A protein surface that mixes carboxylates, exposed backbone and small nonpolar patches sets a binder a difficult chemical problem. Each polar group that is covered gives up water and needs a partner in return, while its nonpolar neighbours need a close fit. The target here, a DUF1822 family protein from Microcystis, presents such a surface across its strands and adjoining loops, and the binder is a helical miniprotein of 69 residues. All structures and binding outcomes described here are predicted from models of the complex, and none has been measured.

Target sequence: MKIQTFLEHFYLHDSGIDNYQYFPIEQQLILTIELPEPENIIGYLYFFGVKNLISDPDINQIQWGEQCNGVILNIAGSPSLDSLNEQIEILLEVVDYPEKIKTVFVLNFLAFDIKWIPLN

Starting binder sequence: SREERNQAIKRATRILRKLIREGGGEGSLEVVRELDAIVEEAAAPDNALLVEMYYDVRAELLETIRRNQ

Folding the sequences together gives this model.
């Protein structure tokens, strides 16, 4: 299944994000997501075959934890020149306390697969 | 549990941020009342910064609603 098709049927807009884990050797990105109302399901969103990951600003500056609140503003896939991969763009808004710093991160990467694994 | 209460406060704040993005439309004040009750029940000394975040965003939503009347 194409990632673009998955995202069209699995709506993630306005979801909470509580963690970001990128494993470059495994080419894997894992986001810890809380789905929006009414379900409030928490789970992991996996991207596979992750290449050319760019974040602006650098998302690794975020220390995920209880004083950090993230939201997915937008997530979408589009075709890439490589028929096996898709171009993924994710916009995240993260607020960090007590400094009250609000930052919007733009992530861009190639990937060939996506999977949702609920925790509850 | 502590984790469940903290997550409830975070979720409440996320709902407020969504209402702000939508312009604080019809029903927003009723939603704020419901979220206030959730946050007040979940609040404790060990999550005071999460509660502060909620009330900061709540104030922004109320301003958005007032501006768009």
């Amino acid at each position: 299944m194409k990632i673009q098709t998955f995202l069209e049927h699995f709506y993630l807009h306005d979801s909470g994000i509580d963690n970001y884990q990128y494993f470059p050797i495994e080419q894997q990105l894992i986001l810890t997501i809380e789905l929006p109302e009414p379900e409030n399901i928490i789970g992991y969103l996996y991207f596979f075959g992750v290449k050319n990951l760019i974040s602006d600003p650098d998302i690794n500056q975020i220390q995920w934890g209880e004083q950090c609140n993230g939201v997915i503003l937008n997530i979408a896939g589009s075709p890439s020149l490589d028929s096996l991969n898709e171009q993924i763009e994710i916009l995240l808004e993260v607020v960090d306390y007590p400094e009250k710093i609000k930052t919007v991160f733009v992530l861009n990467f190639l990937a060939f697969d996506i999977k949702w694994i609920p925790l509850n | 549990s502590r984790e469940e209460r903290n997550q409830a406060i975070k979720r409440a704040t996320r709902i407020l941020r969504k209402l702000i993005r939508e312009g604080g439309g019809e029903g927003s004040l009723e939603v704020v009342r419901e979220l206030d009750a959730i946050v007040e029940e979940a609040a404790a000394p060990d999550n005071a910064l999460l509660v502060e975040m909620y009330y900061d965003v709540r104030a922004e939503l109320l301003e958005t609603i007032r501006r768009n009347q």

In the starting model, the binder's first helix lays a row of basic side chains along the target's Asp14, Asp18, Glu34, Glu66 and Glu93, while its third helix rests against the loop bearing target Tyr97. Each trial makes one change to the baseline, meaning the best design so far, and is judged against it.

The first trial, Arg14Lys in the binder's first helix, ranks far worse. The arginine forms salt bridges with target Asp18 and Glu34, hydrogen bonds to Asn69 and the backbone of Ile17 and Gly70, and lies against Gly16 and Val71. With lysine, the model finds no reliable binding arrangement. Since the charge is conserved, the likely loss is the flat guanidinium group, which donates hydrogen bonds over a wider span than an amine can. Arg14 stays.

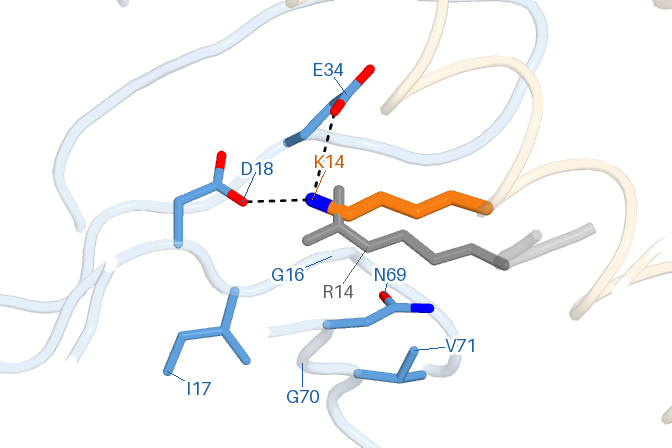
Arg14Lys near target Asp18, Glu34 and Asn69, with the old side chain in gray, the new one in orange and target residues in blue. The close-ups each come from a single predicted structure, whose polar contacts are dashed; a bond that most other predictions lack is treated as absent in the text.

One turn along the helix, Arg17Met is expected to enhance affinity. The arginine pairs with target Glu93 and hydrogen bonds to Asn69 and nearby backbone. Methionine gives up these polar links, stays against Val71 and Glu93, and adds contact with Val95. Meanwhile binder Arg21 takes up a salt bridge to Glu93, and binder Lys18 gains one to target Asp14. A flexible nonpolar chain probably suits the valines better, particularly when a neighbour can attend to the carboxylate. Met17 enters the baseline.

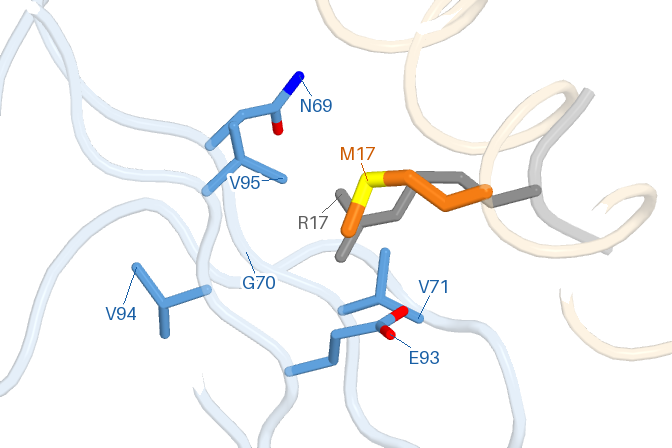
Arg17Met beside target Asn69, Val71, Glu93 and Val95.

In the third helix, the charge reversal Glu52Lys is predicted to be neutral. The glutamate hydrogen bonds to target Tyr97 and pairs with Lys100. Lysine still leans on the tyrosine but brings a like charge near Lys100. The contacts alone would suggest a penalty, so this ion pair may be worth little. The baseline keeps Glu52.

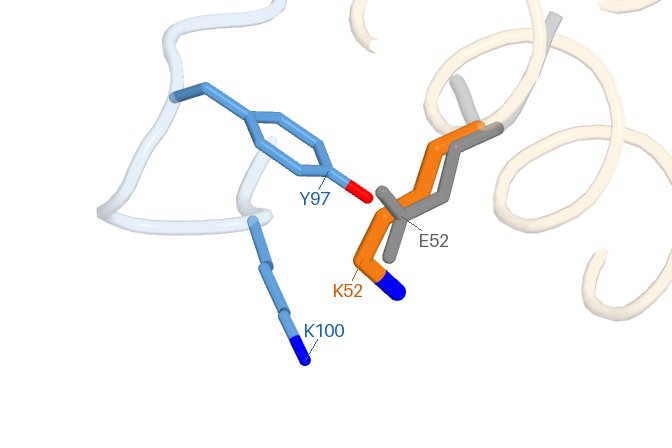
Glu52Lys with target Tyr97 and Lys100.

Glu60Asp, further along the same helix, leaves the ranking about where it was. Either acid forms a salt bridge with target Lys102, which suggests that the pairing tolerates a chain shorter by one methylene. The change is not adopted.

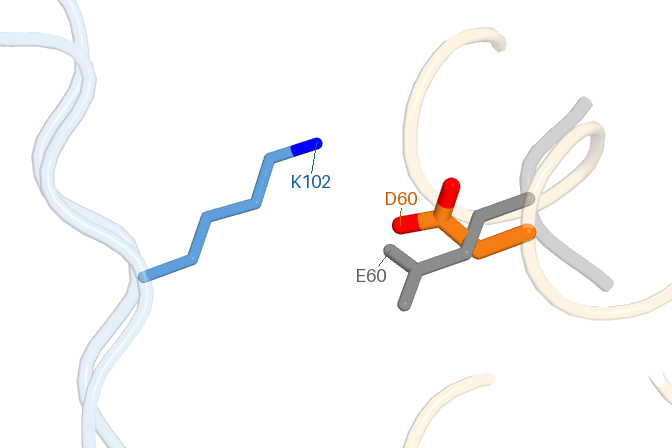
Glu60Asp opposite target Lys102.

Back in the first helix, Arg21Lys is expected to hurt. The arginine spans target Asp14 and Glu93 while resting on Leu73, whereas lysine retains only the bridge to Asp14. As at binder position 14, a compact amine seems unable to replace a group broad enough to be shared between carboxylates. Arg21 remains.

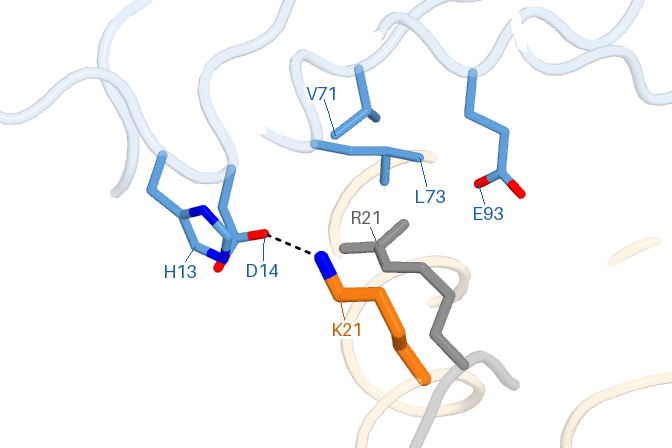
Arg21Lys among target Asp14, Leu73 and Glu93.

The change Lys10Asn is predicted to be strongly deleterious. In the baseline, this first-helix lysine pairs with target Asp18, hydrogen bonds to the backbone of Gly65 and lies along Asn69, to which its own backbone also bonds. It thus ties a target strand and loop to the binder. The asparagine variant cannot be placed on the target with confidence, plausibly because a short neutral amide has neither the reach nor the charge, and it is discarded.

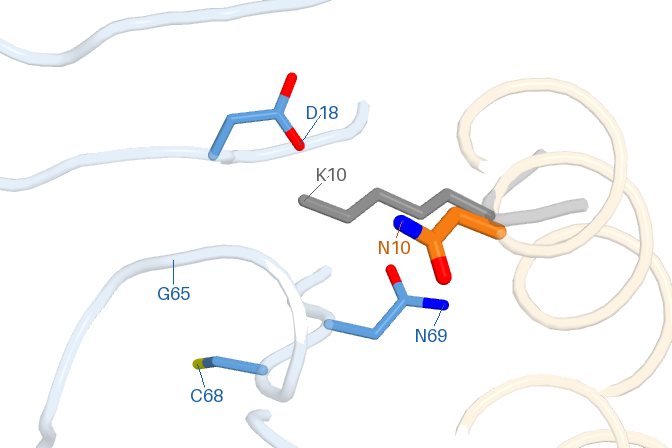
Lys10Asn with target Asp18, Gly65, Cys68 and Asn69.

Arg21Asn ranks worse than the baseline. Asparagine manages a hydrogen bond to target Glu93, but the salt bridges and the contact with Leu73 are gone. Lysine holds one side of this acidic pair and asparagine the other, so the advantage of arginine, which is retained, appears to lie in joining them.

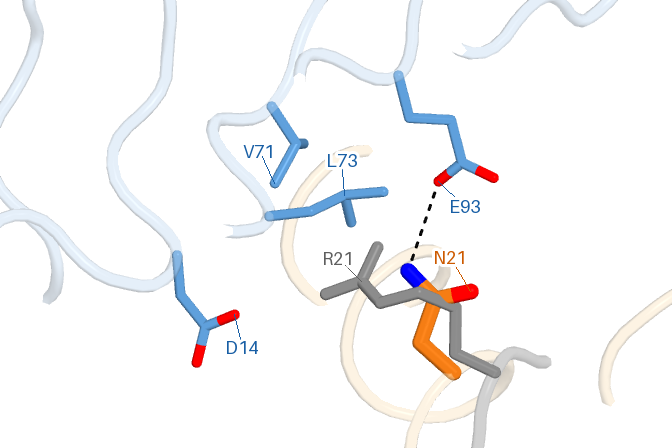
Arg21Asn near target Asp14, Leu73 and Glu93.

Trimming a first-helix side chain with Arg11Ala is expected to reduce affinity. The arginine forms a salt bridge with target Glu34 and both touches and hydrogen bonds to Asn40, while alanine makes no lasting contact. Those interactions seem to be useful, although the penalty is smaller than at binder positions 10 and 14. Arg11 is kept.

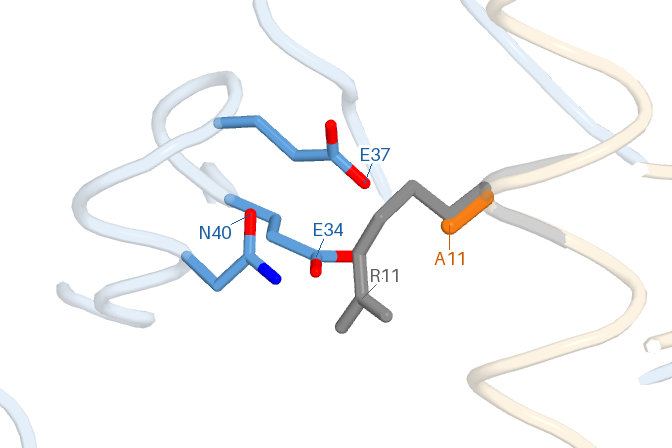
Arg11Ala beside target Glu34, Glu37 and Asn40.

With Lys10Ile, the design ranks far worse. Isoleucine offers hydrocarbon that might stand in for the lysine stem against target Asn69, but its side chain cannot bond to Asp18 or the Gly65 backbone. No dependable complex emerges, which suggests that nonpolar bulk is no substitute for an amine on a long tether. The baseline is unchanged.

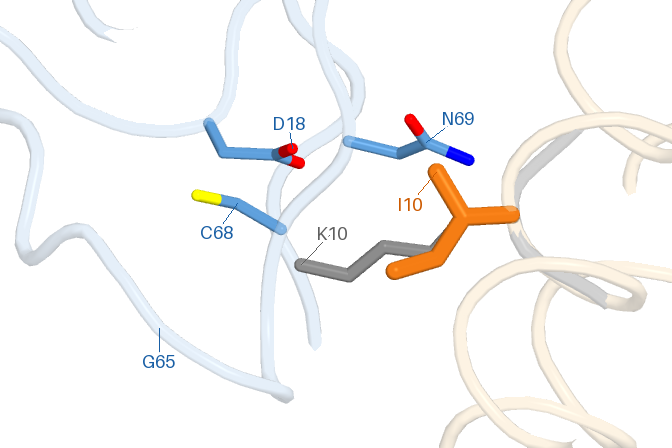
Lys10Ile, overlaid on the earlier design's pose, with target Asp18, Gly65, Cys68 and Asn69.

Leu50Tyr, in the third helix, makes no appreciable difference to predicted binding. Both side chains sit against target Glu66, and tyrosine adds a hydrogen bond to its backbone. However, binder Asn6 loses its bond to Glu66, and binder Lys10 its bond to the backbone of target Gly65. Gains and losses along this loop may simply cancel, and Leu50 stays.

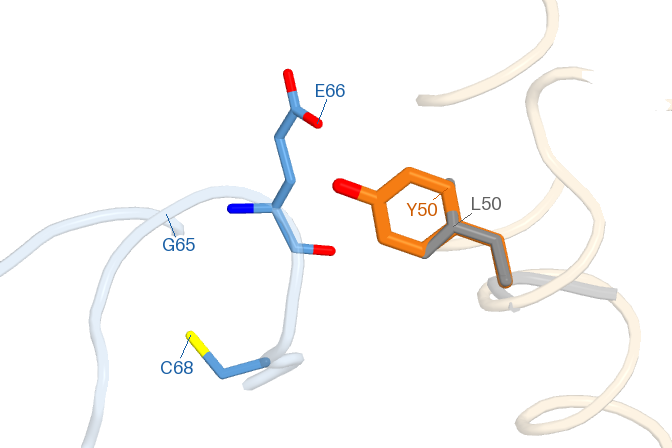
Leu50Tyr next to target Gly65, Glu66 and Cys68.

Near the start of the first helix, Gln7Arg is predicted to be beneficial. The glutamine hydrogen bonds to target Asp18 and touches Ile42, and the arginine lies across Glu34 and Ile42. Nearby, binder Lys10 gains contacts with target Glu66 and the Cys68 backbone, but both it and binder Arg14 lose their salt bridges to Asp18. This mixed exchange does not clearly explain the gain, though a long cationic chain is a reasonable match for so acidic a region. Arg7 joins Met17 in the baseline.

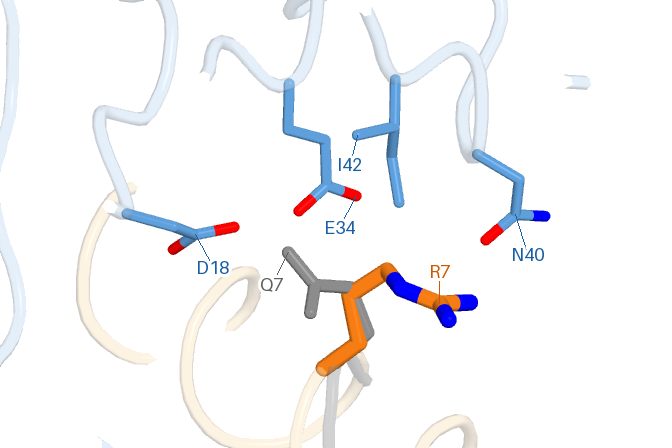
Gln7Arg among target Asp18, Glu34, Asn40 and Ile42.

At the same position, Arg7Thr is expected to hurt binding. Threonine only grazes target Glu34 and no longer reaches Ile42. Binder Lys10 and Arg14 recover their salt bridges to target Asp18, yet this does not make up the difference, so the reach of residue 7 appears to matter in itself. Arg7 is carried forward.

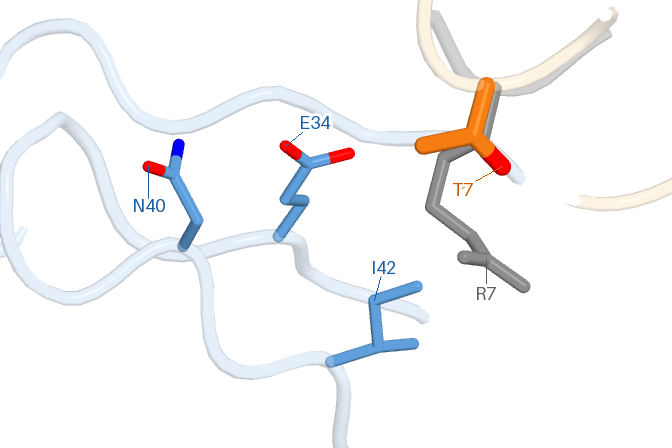
Arg7Thr with target Glu34, Asn40 and Ile42.

The third-helix change Met53Gln is expected to help. Methionine makes only packing contacts, with target Asn69, Val95 and Tyr97. Glutamine, of similar length, preserves those with Val95 and Tyr97 and adds a hydrogen bond to the backbone of Gln67. Among other shifts, binder Lys10 regains target Asp18 while releasing Gly65. The benefit plausibly comes from satisfying a polar backbone group at the edge of a nonpolar patch. Gln53 becomes part of the baseline.

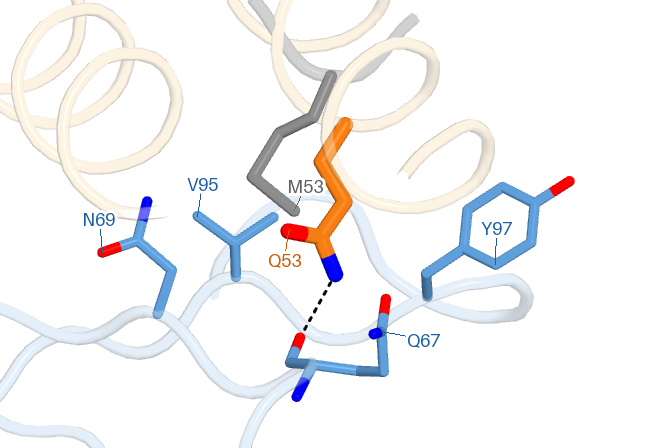
Met53Gln beside target Gln67, Asn69, Val95 and Tyr97.

Arg7Ala is expected to reduce affinity sharply. In the current baseline, the arginine forms salt bridges with target Asp18 and Glu34 as well as covering Ile42. Alanine holds on to none of these, and contacts elsewhere are unaltered. Together with the threonine result, this points to a need for length and probably positive charge, and the arginine stays.

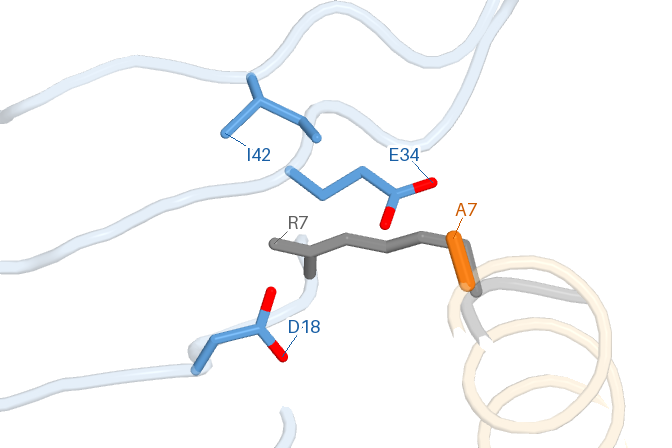
Arg7Ala near target Asp18, Glu34 and Ile42.

Introducing an aromatic ring with Met17Trp gives a design that ranks worse. Methionine fits against target Val71, Glu93, Val95 and Lys102. Tryptophan leaves Glu93 and spreads onto Asn69 and Gly70, while binder Arg7 and Lys10 lose their salt bridges. The rigid indole may nudge the helix enough to spoil ion pairs several turns away, a cost that wider local contact would not repay. Met17 is retained.

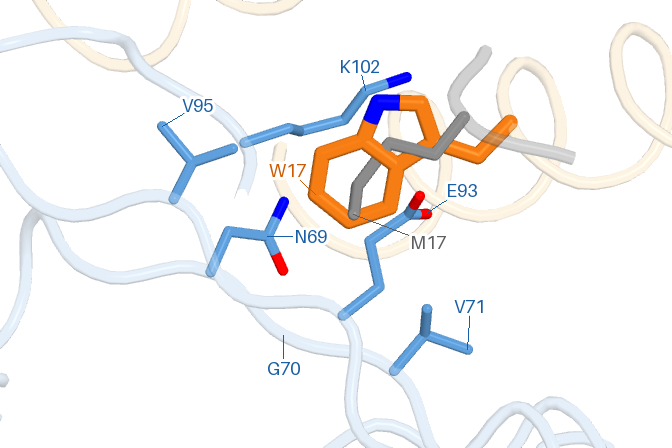
Met17Trp with target Asn69, Gly70, Val71, Glu93, Val95 and Lys102.

A large loss of affinity is predicted for Lys10Gly. The baseline lysine pairs with target Asp18 and bonds to the backbone of Glu66 and Cys68, whereas glycine merely brushes Cys68. Binder Arg14 also loses its hydrogen bond to target Asn69, and binder Met17 part of its packing. Glycine may weaken the helix, but the explanation that also covers asparagine and isoleucine is the missing long, charged side chain. Lys10 remains.

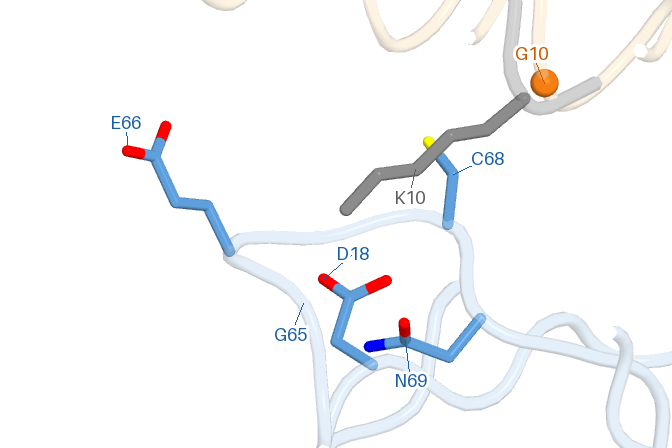
Lys10Gly among target Asp18, Glu66, Cys68 and Asn69.

Thr13Ile, in the first helix, ranks far worse and is not kept. Both residues make only glancing contact with target Asn69 and Val95, so the contacts do not account for the result. There may be too little room for the larger side chain, or the hydroxyl may have a role that is not apparent.

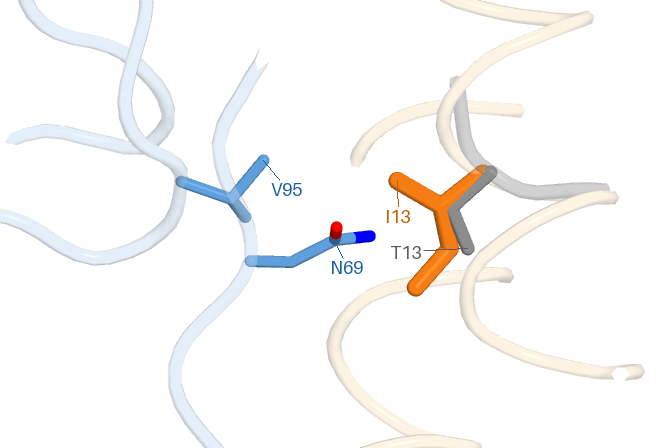
Thr13Ile beside target Asn69 and Val95.

The best design overall carries Gln7Arg, Arg17Met and Met53Gln. It ranks far better than the starting binder, and its interface is modeled with confidence.

Final binder sequence: SREERNRAIKRATRILMKLIREGGGEGSLEVVRELDAIVEEAAAPDNALLVEQYYDVRAELLETIRRNQ

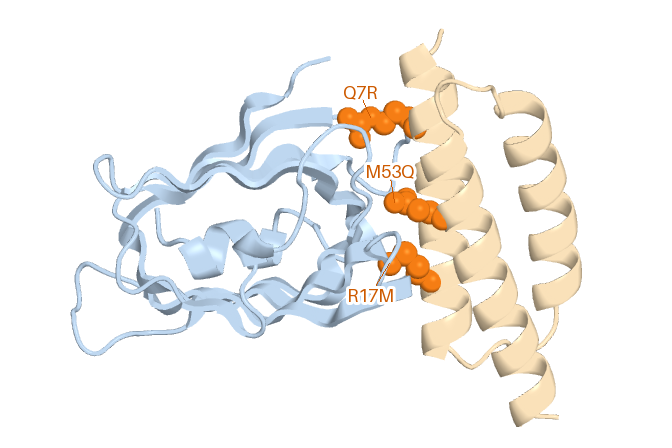
The whole final complex, with the target in pale blue, the binder in pale orange and the side chains that differ from the start as orange spheres.

Against this target, the predictions favor a first helix lined with long, positively charged side chains. Binder Arg7, Lys10 and Arg14 form the core, engaging the target's Asp18 and Glu34 and the loop from Glu66 to Asn69. Binder Arg11 supports them, and Arg21 spans target Asp14 and Glu93. Within this charged row, position 17 does best with a flexible, moderately sized nonpolar chain over target Val71 and Val95. On the third helix, position 53 favors glutamine, which can both pack and hydrogen bond to the target's backbone, while positions 50, 52 and 60 tolerate the one alternative tried at each.

The predictions argue against substituting lysine for arginine at binder positions 14 and 21, shortening the side chains at 7, 10, 11 or 21, and placing tryptophan at 17 or isoleucine at 13. Charge alone does not appear to satisfy this surface, which favors side chains with the length and shape to meet its carboxylates, backbone and nonpolar patches together.